# Side-chain replacements in a minibinder against a STAS/SEC14 domain-containing protein

The target is a bacterial STAS/SEC14 domain-containing protein.

Target sequence: MITTDHRANLVTVAVFGEFTLPDYKEFEELVNYKVKFEGSVNLLIDLREMAGFTLDVAWEEIKFSRQHAHDFGRIAVLTEDQWMTWSAWVSQLFVDAEVLVFHDEAEARAWLEAEEEAAR

Starting binder sequence: SRVMREMQRIFDRAVEKARESPENIDFFLMEFYRDIILAIMENNVTKAEKEFAKSLAVRVFEEFLEIEKEAEEANQ

Structure prediction before any mutation:
């Protein structure tokens, strides 16, 4: 299950329990809309409550990242466990964006907002 | 190159582990990506070496999806 939010050029996703393929497709649709409308977006990816993911979801994340290699400015990955930084590793390898891992949501959001202001 | 041979060894080991224990394939995938990223960061890789790493990252998925399919078929 996921929750999503968006404002200006920021897309937020939070994952609870298993990250399923329908959940990932919902996130993809939101990002695709924001990229089309805004040109470039920042992401906040909250994995603190994620219990796991399947190989087909992981493969879908790779394909999506390659499709959008140049569409992101900053990506903040919010997690409690360094071993669960899969999205950060995929992004660092396939996406031209600044990627940082955070344990604190307020710090992640401040960093994402600072880039938005500096880009002006 | 020395770092490309290391990356190849990381890939080969990951595939071997996945064939031996398909039930842990998600862990081996994460371990592979961690090890590849560390190799990139520790060695000041060239653009060609980074492209090689990216190709291995895609190939590992192709291998792991096939291993998972084979394991499911053996279970039927």
């Amino acid at each position: 299950m996921i929750t999503t939010d968006h404002r200006a050029n920021l897309v937020t996703v939070a994952v609870f329990g298993e990250f399923t393929l329908p959940d990932y497709k919902e996130f993809e649709e939101l990002v695709n809309y924001k990229v089309k409308f805004e040109g470039s977006v920042n992401l906040l990816i909250d994995l603190r409550e994620m219990a796991g993911f399947t190989l087909d979801v992981a493969w879908e994340e790779i394909k999506f990242s390659r499709q959008h290699a140049h569409d992101f400015g900053r990506i903040a990955v919010l997690t409690e466990d360094q071993w669960m930084t899969w999205s950060a590793w995929v992004s660092q390898l396939f996406v031209d964006a600044e990627v940082l891992v955070f344990h604190d949501e307020a710090e992640a959001r401040a960093w994402l907002e600072a880039e938005e202001e500096a880009a002006r | 190159s020395r770092v490309m041979r290391e990356m190849q060894r990381i890939f080969d080991r990951a595939v071997e582990k996945a064939r031996e224990s398909p039930e842990n394939i998600d862990f081996f995938l994460m371990e592979f990506y961690r090890d590849i990223i560390l190799a990139i960061m520790e060695n000041n890789v060239t653009k060609a070496e980074k492209e090689f790493a990216k190709s291995l990252a895609v190939r590992v998925f192709e291998e792991f999806l096939e291993i998972e399919k084979e394991a499911e078929e053996a279970n039927q």

All structures and binding effects described here are computed, and confirming them would take experiments.

1. Leu65Phe replaces a leucine in binder helix 3 that rests against target Leu55. With the starting sequence as reference, predicted affinity increases greatly. Phe65 keeps that contact and also reaches target Asp56 and Trp59, while binder Tyr33, Val58 and Phe64 gain contacts. The broader ring probably covers more of this largely nonpolar patch. This candidate becomes the parent sequence.

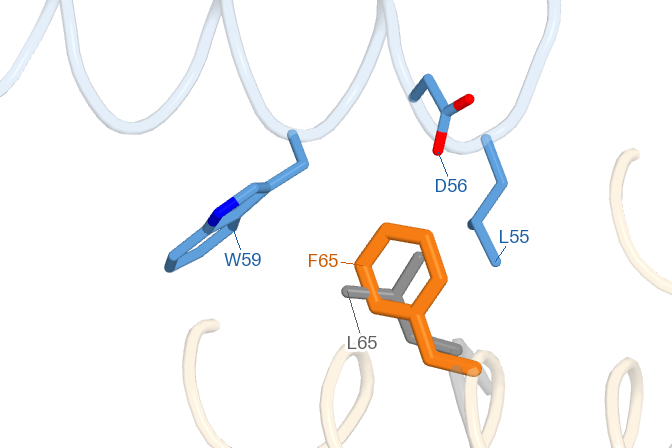
Leu65Phe, with the old side chain in gray, the new one in orange, and target Leu55, Asp56 and Trp59 in blue. Throughout, dashed lines are the polar contacts of just the one model drawn; the text counts only contacts that most of the models share.

2. Phe61Leu changes a helix 3 residue that touches target Leu55, Ala58, Trp59, Ile62 and Trp86. The result for computed binding is a large loss relative to the parent sequence. Leu61 no longer reaches target Leu55 or Trp86, and binder Phe65 also loses target Leu55. Leucine is hydrophobic but apparently fills this space less well than a flat ring.

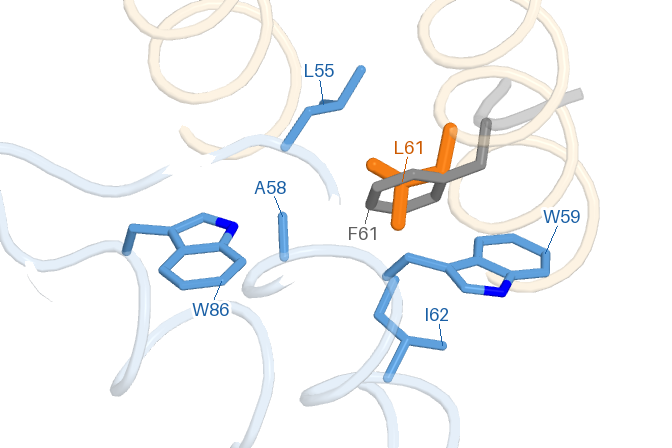
Phe61Leu beside target Leu55, Ala58, Trp59, Ile62 and Trp86.

3. Phe61Tyr adds a hydroxyl to the same ring, amid the same nonpolar target residues. In the prediction, this candidate looks like a much worse binder than the parent sequence. No reliable bound arrangement emerges, so its contacts cannot be described. The site may lack either room or a hydrogen-bond partner for the hydroxyl.

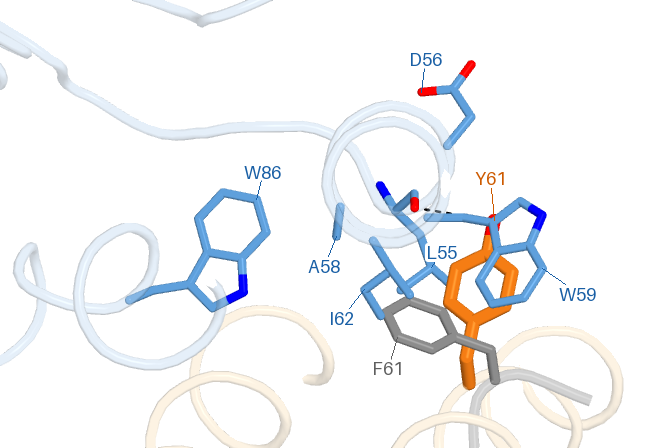
Phe61Tyr with nearby target residues, including Leu55, Trp59, Ile62 and Trp86.

4. Phe61Ile puts a branched aliphatic chain in place of the ring that spans target Leu55, Trp59 and Trp86. Set against the parent sequence, its modelled binding is far inferior. Ile61 keeps all the former partners except target Trp86, and contacts shift elsewhere, with binder Tyr33 losing target Ile62 and Phe94. Touching similar residues seems not to substitute for the shape of phenylalanine.

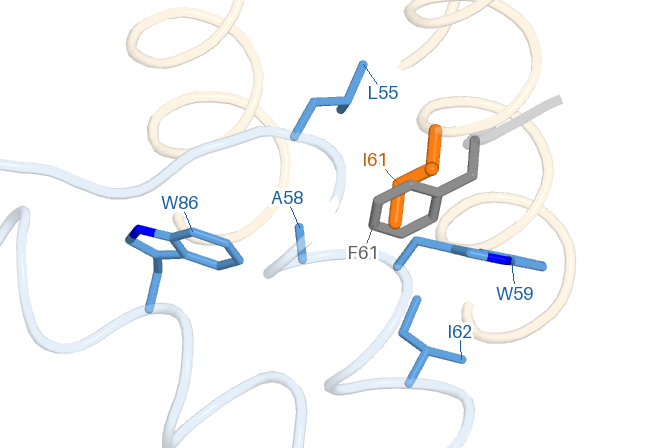
Phe61Ile among target Leu55, Ala58, Trp59, Ile62 and Trp86.

5. Lys54Arg and Phe65Arg are made together in helix 3, where Lys54 lies against target Leu93 and Phe94, and Phe65 against target Leu55, Asp56 and Trp59. Expected affinity falls sharply from that of the parent sequence. Arg54 keeps its partners and adds a hydrogen bond to the backbone of target Leu93, whereas Arg65 retains only target Trp59. Lost ring packing is a plausible cause, although neither replacement is tested alone.

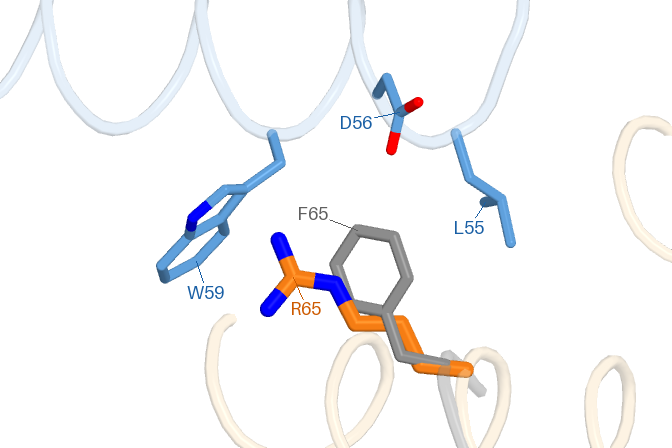
Phe65Arg next to target Leu55, Asp56 and Trp59.

6. Val58Trp enlarges a helix 3 side chain that meets target Trp59, Arg66 and Phe94. For binding to the target, the prediction is a heavy loss relative to the parent sequence. The binder cannot be placed on the target with confidence. The rigid indole is probably too bulky for the space between these large target side chains.

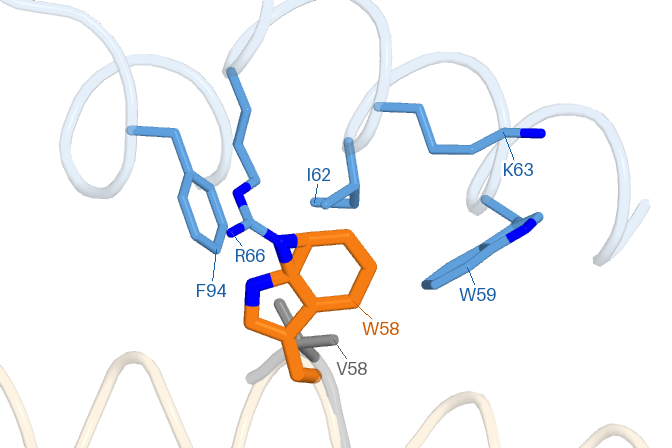
Val58Trp with target Trp59, Ile62, Lys63, Arg66 and Phe94.

7. Phe65Glu substitutes an acidic side chain for the ring covering target Leu55, Asp56 and Trp59. As modelled, the candidate appears to be a far weaker binder than the parent sequence. Glu65 makes no lasting contact with the target, and binder Tyr33 loses target Ile62 and Phe94. A carboxylate likely suits this nonpolar patch poorly and may be repelled by target Asp56.

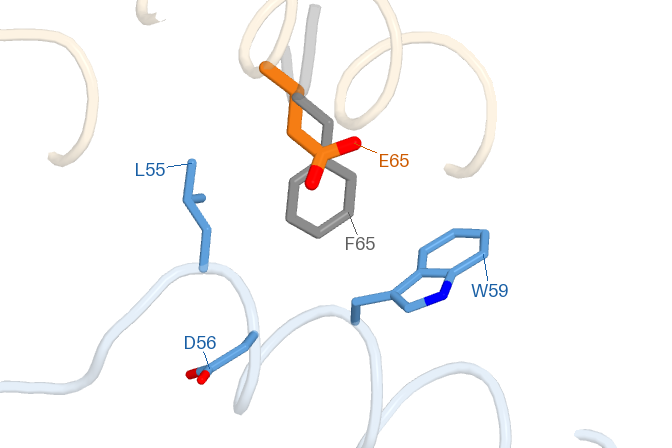
Phe65Glu beside target Leu55, Asp56 and Trp59.

8. Met30His alters a helix 2 residue in contact with target Phe53 and Trp83. Compared with the parent sequence, its computed binding is markedly inferior. His30 keeps target Trp83 and picks up Trp86 but loses Phe53. Flexible, nonpolar methionine may fit between these aromatic residues better than a shorter, more polar ring.

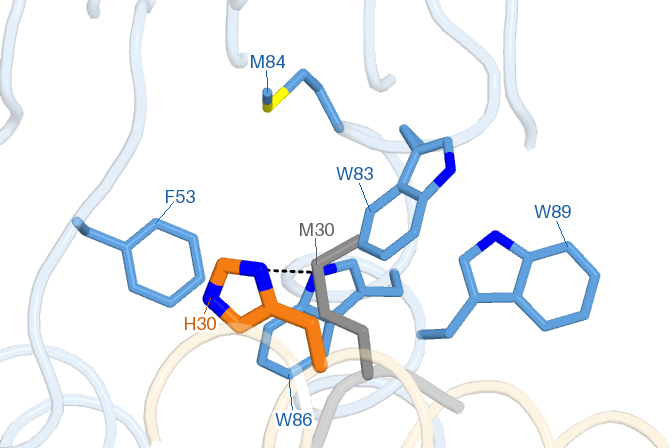
Met30His with target Phe53, Trp83, Met84, Trp86 and Trp89.

9. Val58Ile adds one carbon to the side chain lying against target Trp59, Arg66 and Phe94. Predicted affinity increases over that of the parent sequence. Ile58 has the same partners, so its contacts alone do not explain the gain. Elsewhere, binder Asp26 gains a hydrogen bond to the backbone of target Leu55, binder Glu31 meets target Trp83, and binder Leu29 and Tyr33 leave target Trp86, suggesting that the interface resettles. The replacement is carried forward.

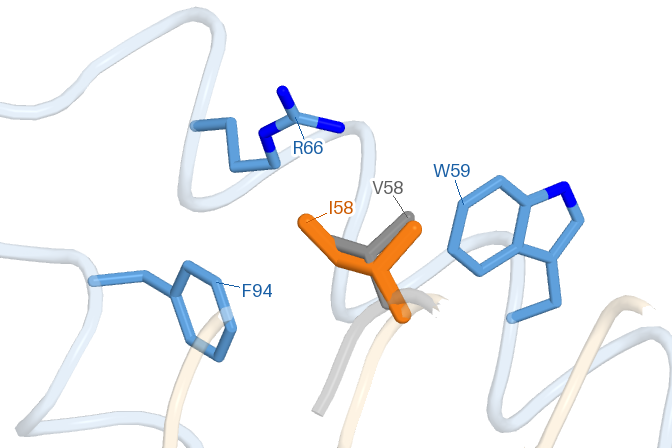
Val58Ile among target Trp59, Arg66 and Phe94.

10. Glu68Met removes the charge from a helix 3 residue that leans on target Leu55. The modelled effect on binding is a large loss relative to the parent sequence. Met68 only grazes that leucine, and binder Asp26 and Glu31 lose their newly gained contacts. The cause is unclear, but the more hydrophobic side chain brings no closer packing here.

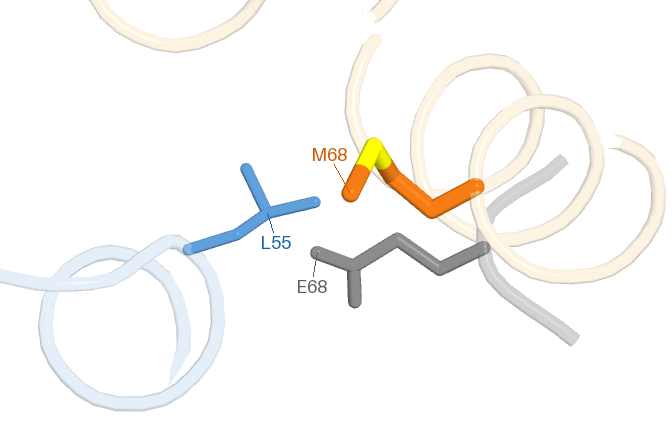
Glu68Met next to target Leu55.

11. Asp26Leu replaces the helix 2 aspartate that hydrogen-bonds to the backbone of target Leu55. By computation, this candidate looks like neither a better nor a worse binder than the parent sequence. Leu26 gives up the hydrogen bond and settles against target Phe53 and Thr54, while other helix 2 contacts rearrange. The new packing may roughly offset the lost polar interaction. The parent sequence is retained.

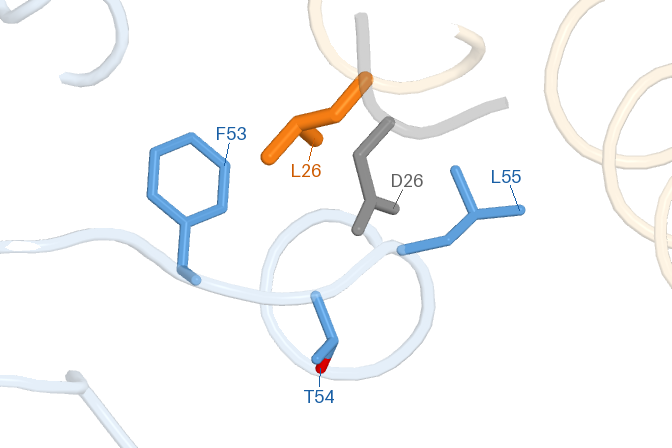
Asp26Leu beside target Phe53, Thr54 and Leu55.

12. Phe61Asp puts a short, charged side chain in place of the ring, which now touches target Leu55, Ala58, Trp59 and Ile62. Against the parent sequence, predicted binding is far inferior. The calculation yields no dependable complex. Aspartate presumably leaves the site underfilled, and burying its charge among nonpolar residues would be costly.

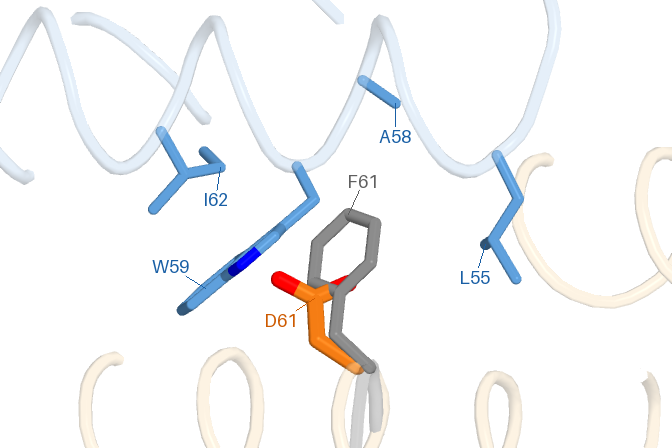
Phe61Asp, laid onto the pose of the parent sequence, with target Leu55, Ala58, Trp59 and Ile62.

13. Asp26Leu is combined with Ala57Ile. Binder Asp26 hydrogen-bonds to the backbone of target Leu55, and Ala57, in binder helix 3, touches only target Phe94. Computed affinity rises above that of the parent sequence. Leu26 lies along target Phe53, Thr54 and Leu55, and Ile57 reaches target Val90 as well as Phe94. Because Asp26Leu alone is neutral, the gain probably depends on the added nonpolar bulk of Ile57, perhaps in cooperation with Leu26. Both replacements are carried forward.

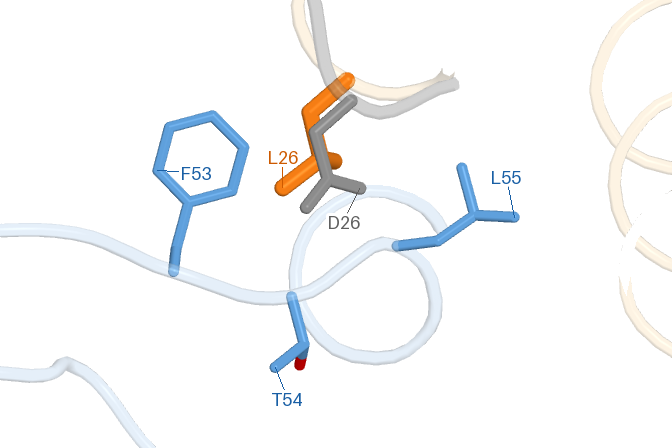
Asp26Leu in the double replacement, with target Phe53, Thr54 and Leu55.

14. Phe61Ile is made in the new parent sequence, where the ring still contacts target Leu55, Ala58, Trp59 and Ile62. The predicted result is a loss of binding. Ile61 holds on to target Trp59 alone. The penalty is smaller than in candidate 4, but again suggests that isoleucine cannot cover the surface that phenylalanine does.

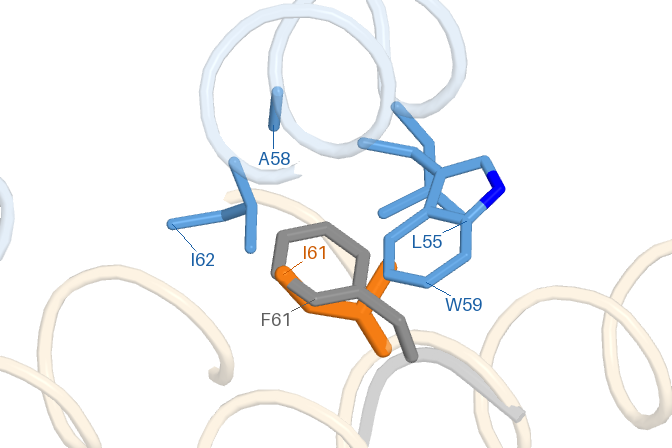
Phe61Ile beside target Leu55, Ala58, Trp59 and Ile62.

15. Ile57Lys introduces a positive charge where isoleucine sits against target Val90 and Phe94. The modelled candidate looks like a much poorer binder than the parent sequence. Lys57 keeps both partners, adds target Ile62 and forms a salt bridge with target Glu61, while binder Lys50 loses target Leu93. The salt bridge probably does not repay the cost of drawing a charge out of water into nonpolar surroundings.

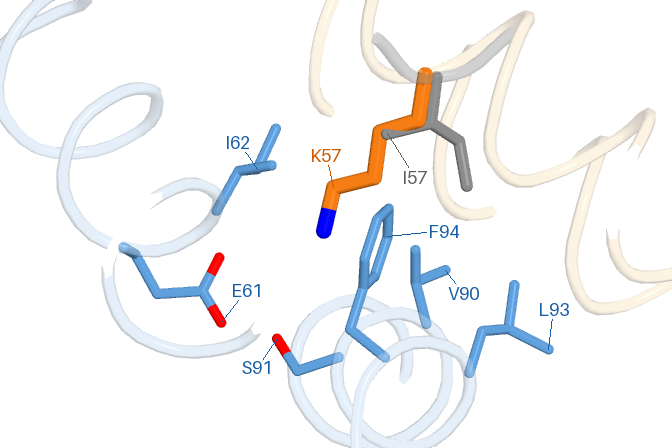
Ile57Lys with nearby target residues, including Glu61, Ile62, Val90 and Phe94.

16. Glu31Leu places a nonpolar side chain at a helix 2 position touching target Trp83. Set against the parent sequence, its expected binding is essentially indistinguishable. Leu31 meets the same tryptophan and nothing more, which suggests that this contact does not depend on charge. The replacement is not kept.

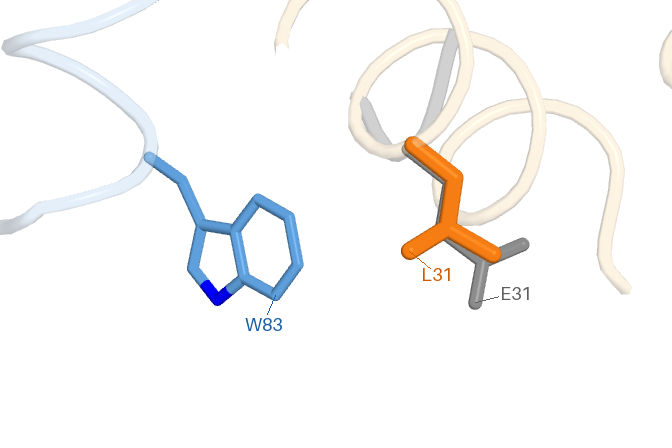
Glu31Leu next to target Trp83.

17. Glu31Trp and Met41Phe add two aromatic side chains to helix 2, where Glu31 touches target Trp83 and Met41 has no consistent target partner. Predicted affinity stays near that of the parent sequence. Trp31 remains on target Trp83 and Phe41 reaches target Trp89, but binder Phe27 loses target Trp83. The changes may cancel or may each matter little, and neither is carried forward.

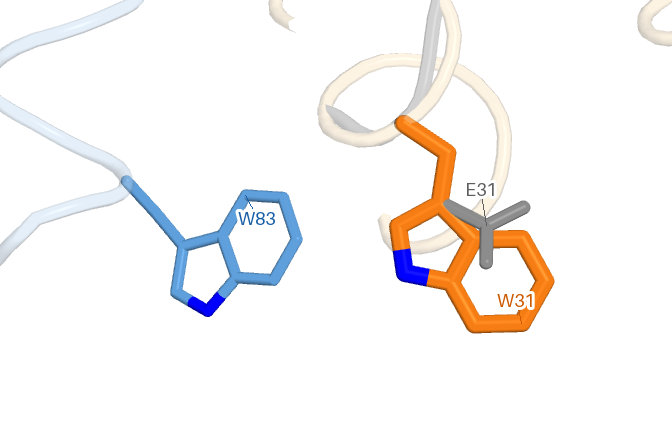
Glu31Trp beside target Trp83.

18. Ile58Glu puts an acid in place of the isoleucine between target Trp59, Arg66 and Phe94. The result for computed binding is approximate parity with the parent sequence. Glu58 preserves these contacts and adds a salt bridge with target Arg66, which may compensate for its reduced hydrophobicity. The parent sequence keeps Ile58.

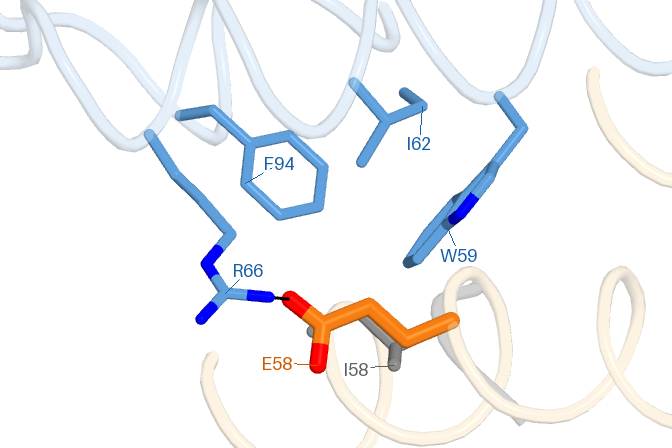
Ile58Glu among target Trp59, Ile62, Arg66 and Phe94.

19. Glu31Gln and Ile58Val are made together, the first at the contact with target Trp83 and the second at that with target Trp59, Arg66 and Phe94. In the prediction, this candidate binds about as well as the parent sequence. Gln31 keeps target Trp83, while Val58 loses target Phe94. The earlier advantage of isoleucine may depend on the surrounding sequence, or Gln31 may mask its loss. Neither replacement is kept.

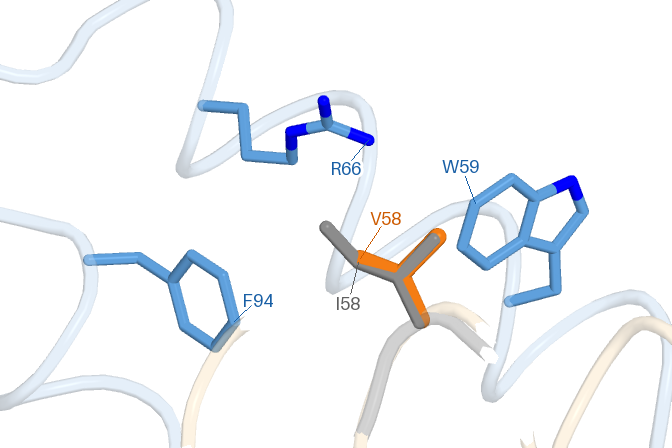
Ile58Val with target Trp59, Arg66 and Phe94.

The best design overall is candidate 13, which carries Asp26Leu, Ala57Ile, Val58Ile and Leu65Phe. It is predicted to bind far better than the starting sequence, and its interface is modelled with confidence.

Final binder sequence: SRVMREMQRIFDRAVEKARESPENILFFLMEFYRDIILAIMENNVTKAEKEFAKSLIIRVFEEFFEIEKEAEEANQ

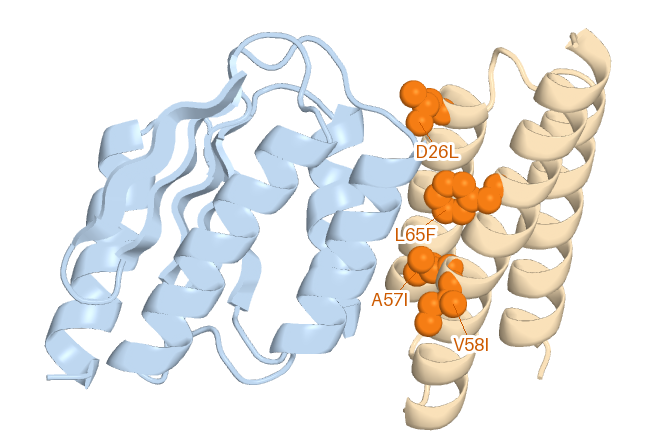
The whole final complex, with the target in pale blue, the binder in pale orange and the side chains that differ from the start as orange spheres.

For this target, the predictions favor a largely hydrophobic face on binder helices 2 and 3, with closely matched side-chain shapes. Phenylalanine is preferred at binder positions 61 and 65, over target Leu55 and Trp59, and isoleucine at position 57, against target Val90 and Phe94. Binder position 58 suits a medium-sized side chain, such as isoleucine or a glutamate paired with target Arg66. Binder Met30 and Glu68 are each favored over the one alternative tried. Binder Tyr33, Arg34 and Ile37 contact the target stretch from Trp83 to Leu93, but their preferences are untested. Positions 26 and 31 of the binder accept either charged or nonpolar residues.

The predictions disfavor aliphatic, hydroxyl-bearing or acidic replacements of binder Phe61, tryptophan at position 58, lysine at 57 and charge at 65. An added contact or salt bridge does not by itself improve predicted binding. The gains accompany modest enlargement of nonpolar side chains that already face hydrophobic parts of the target.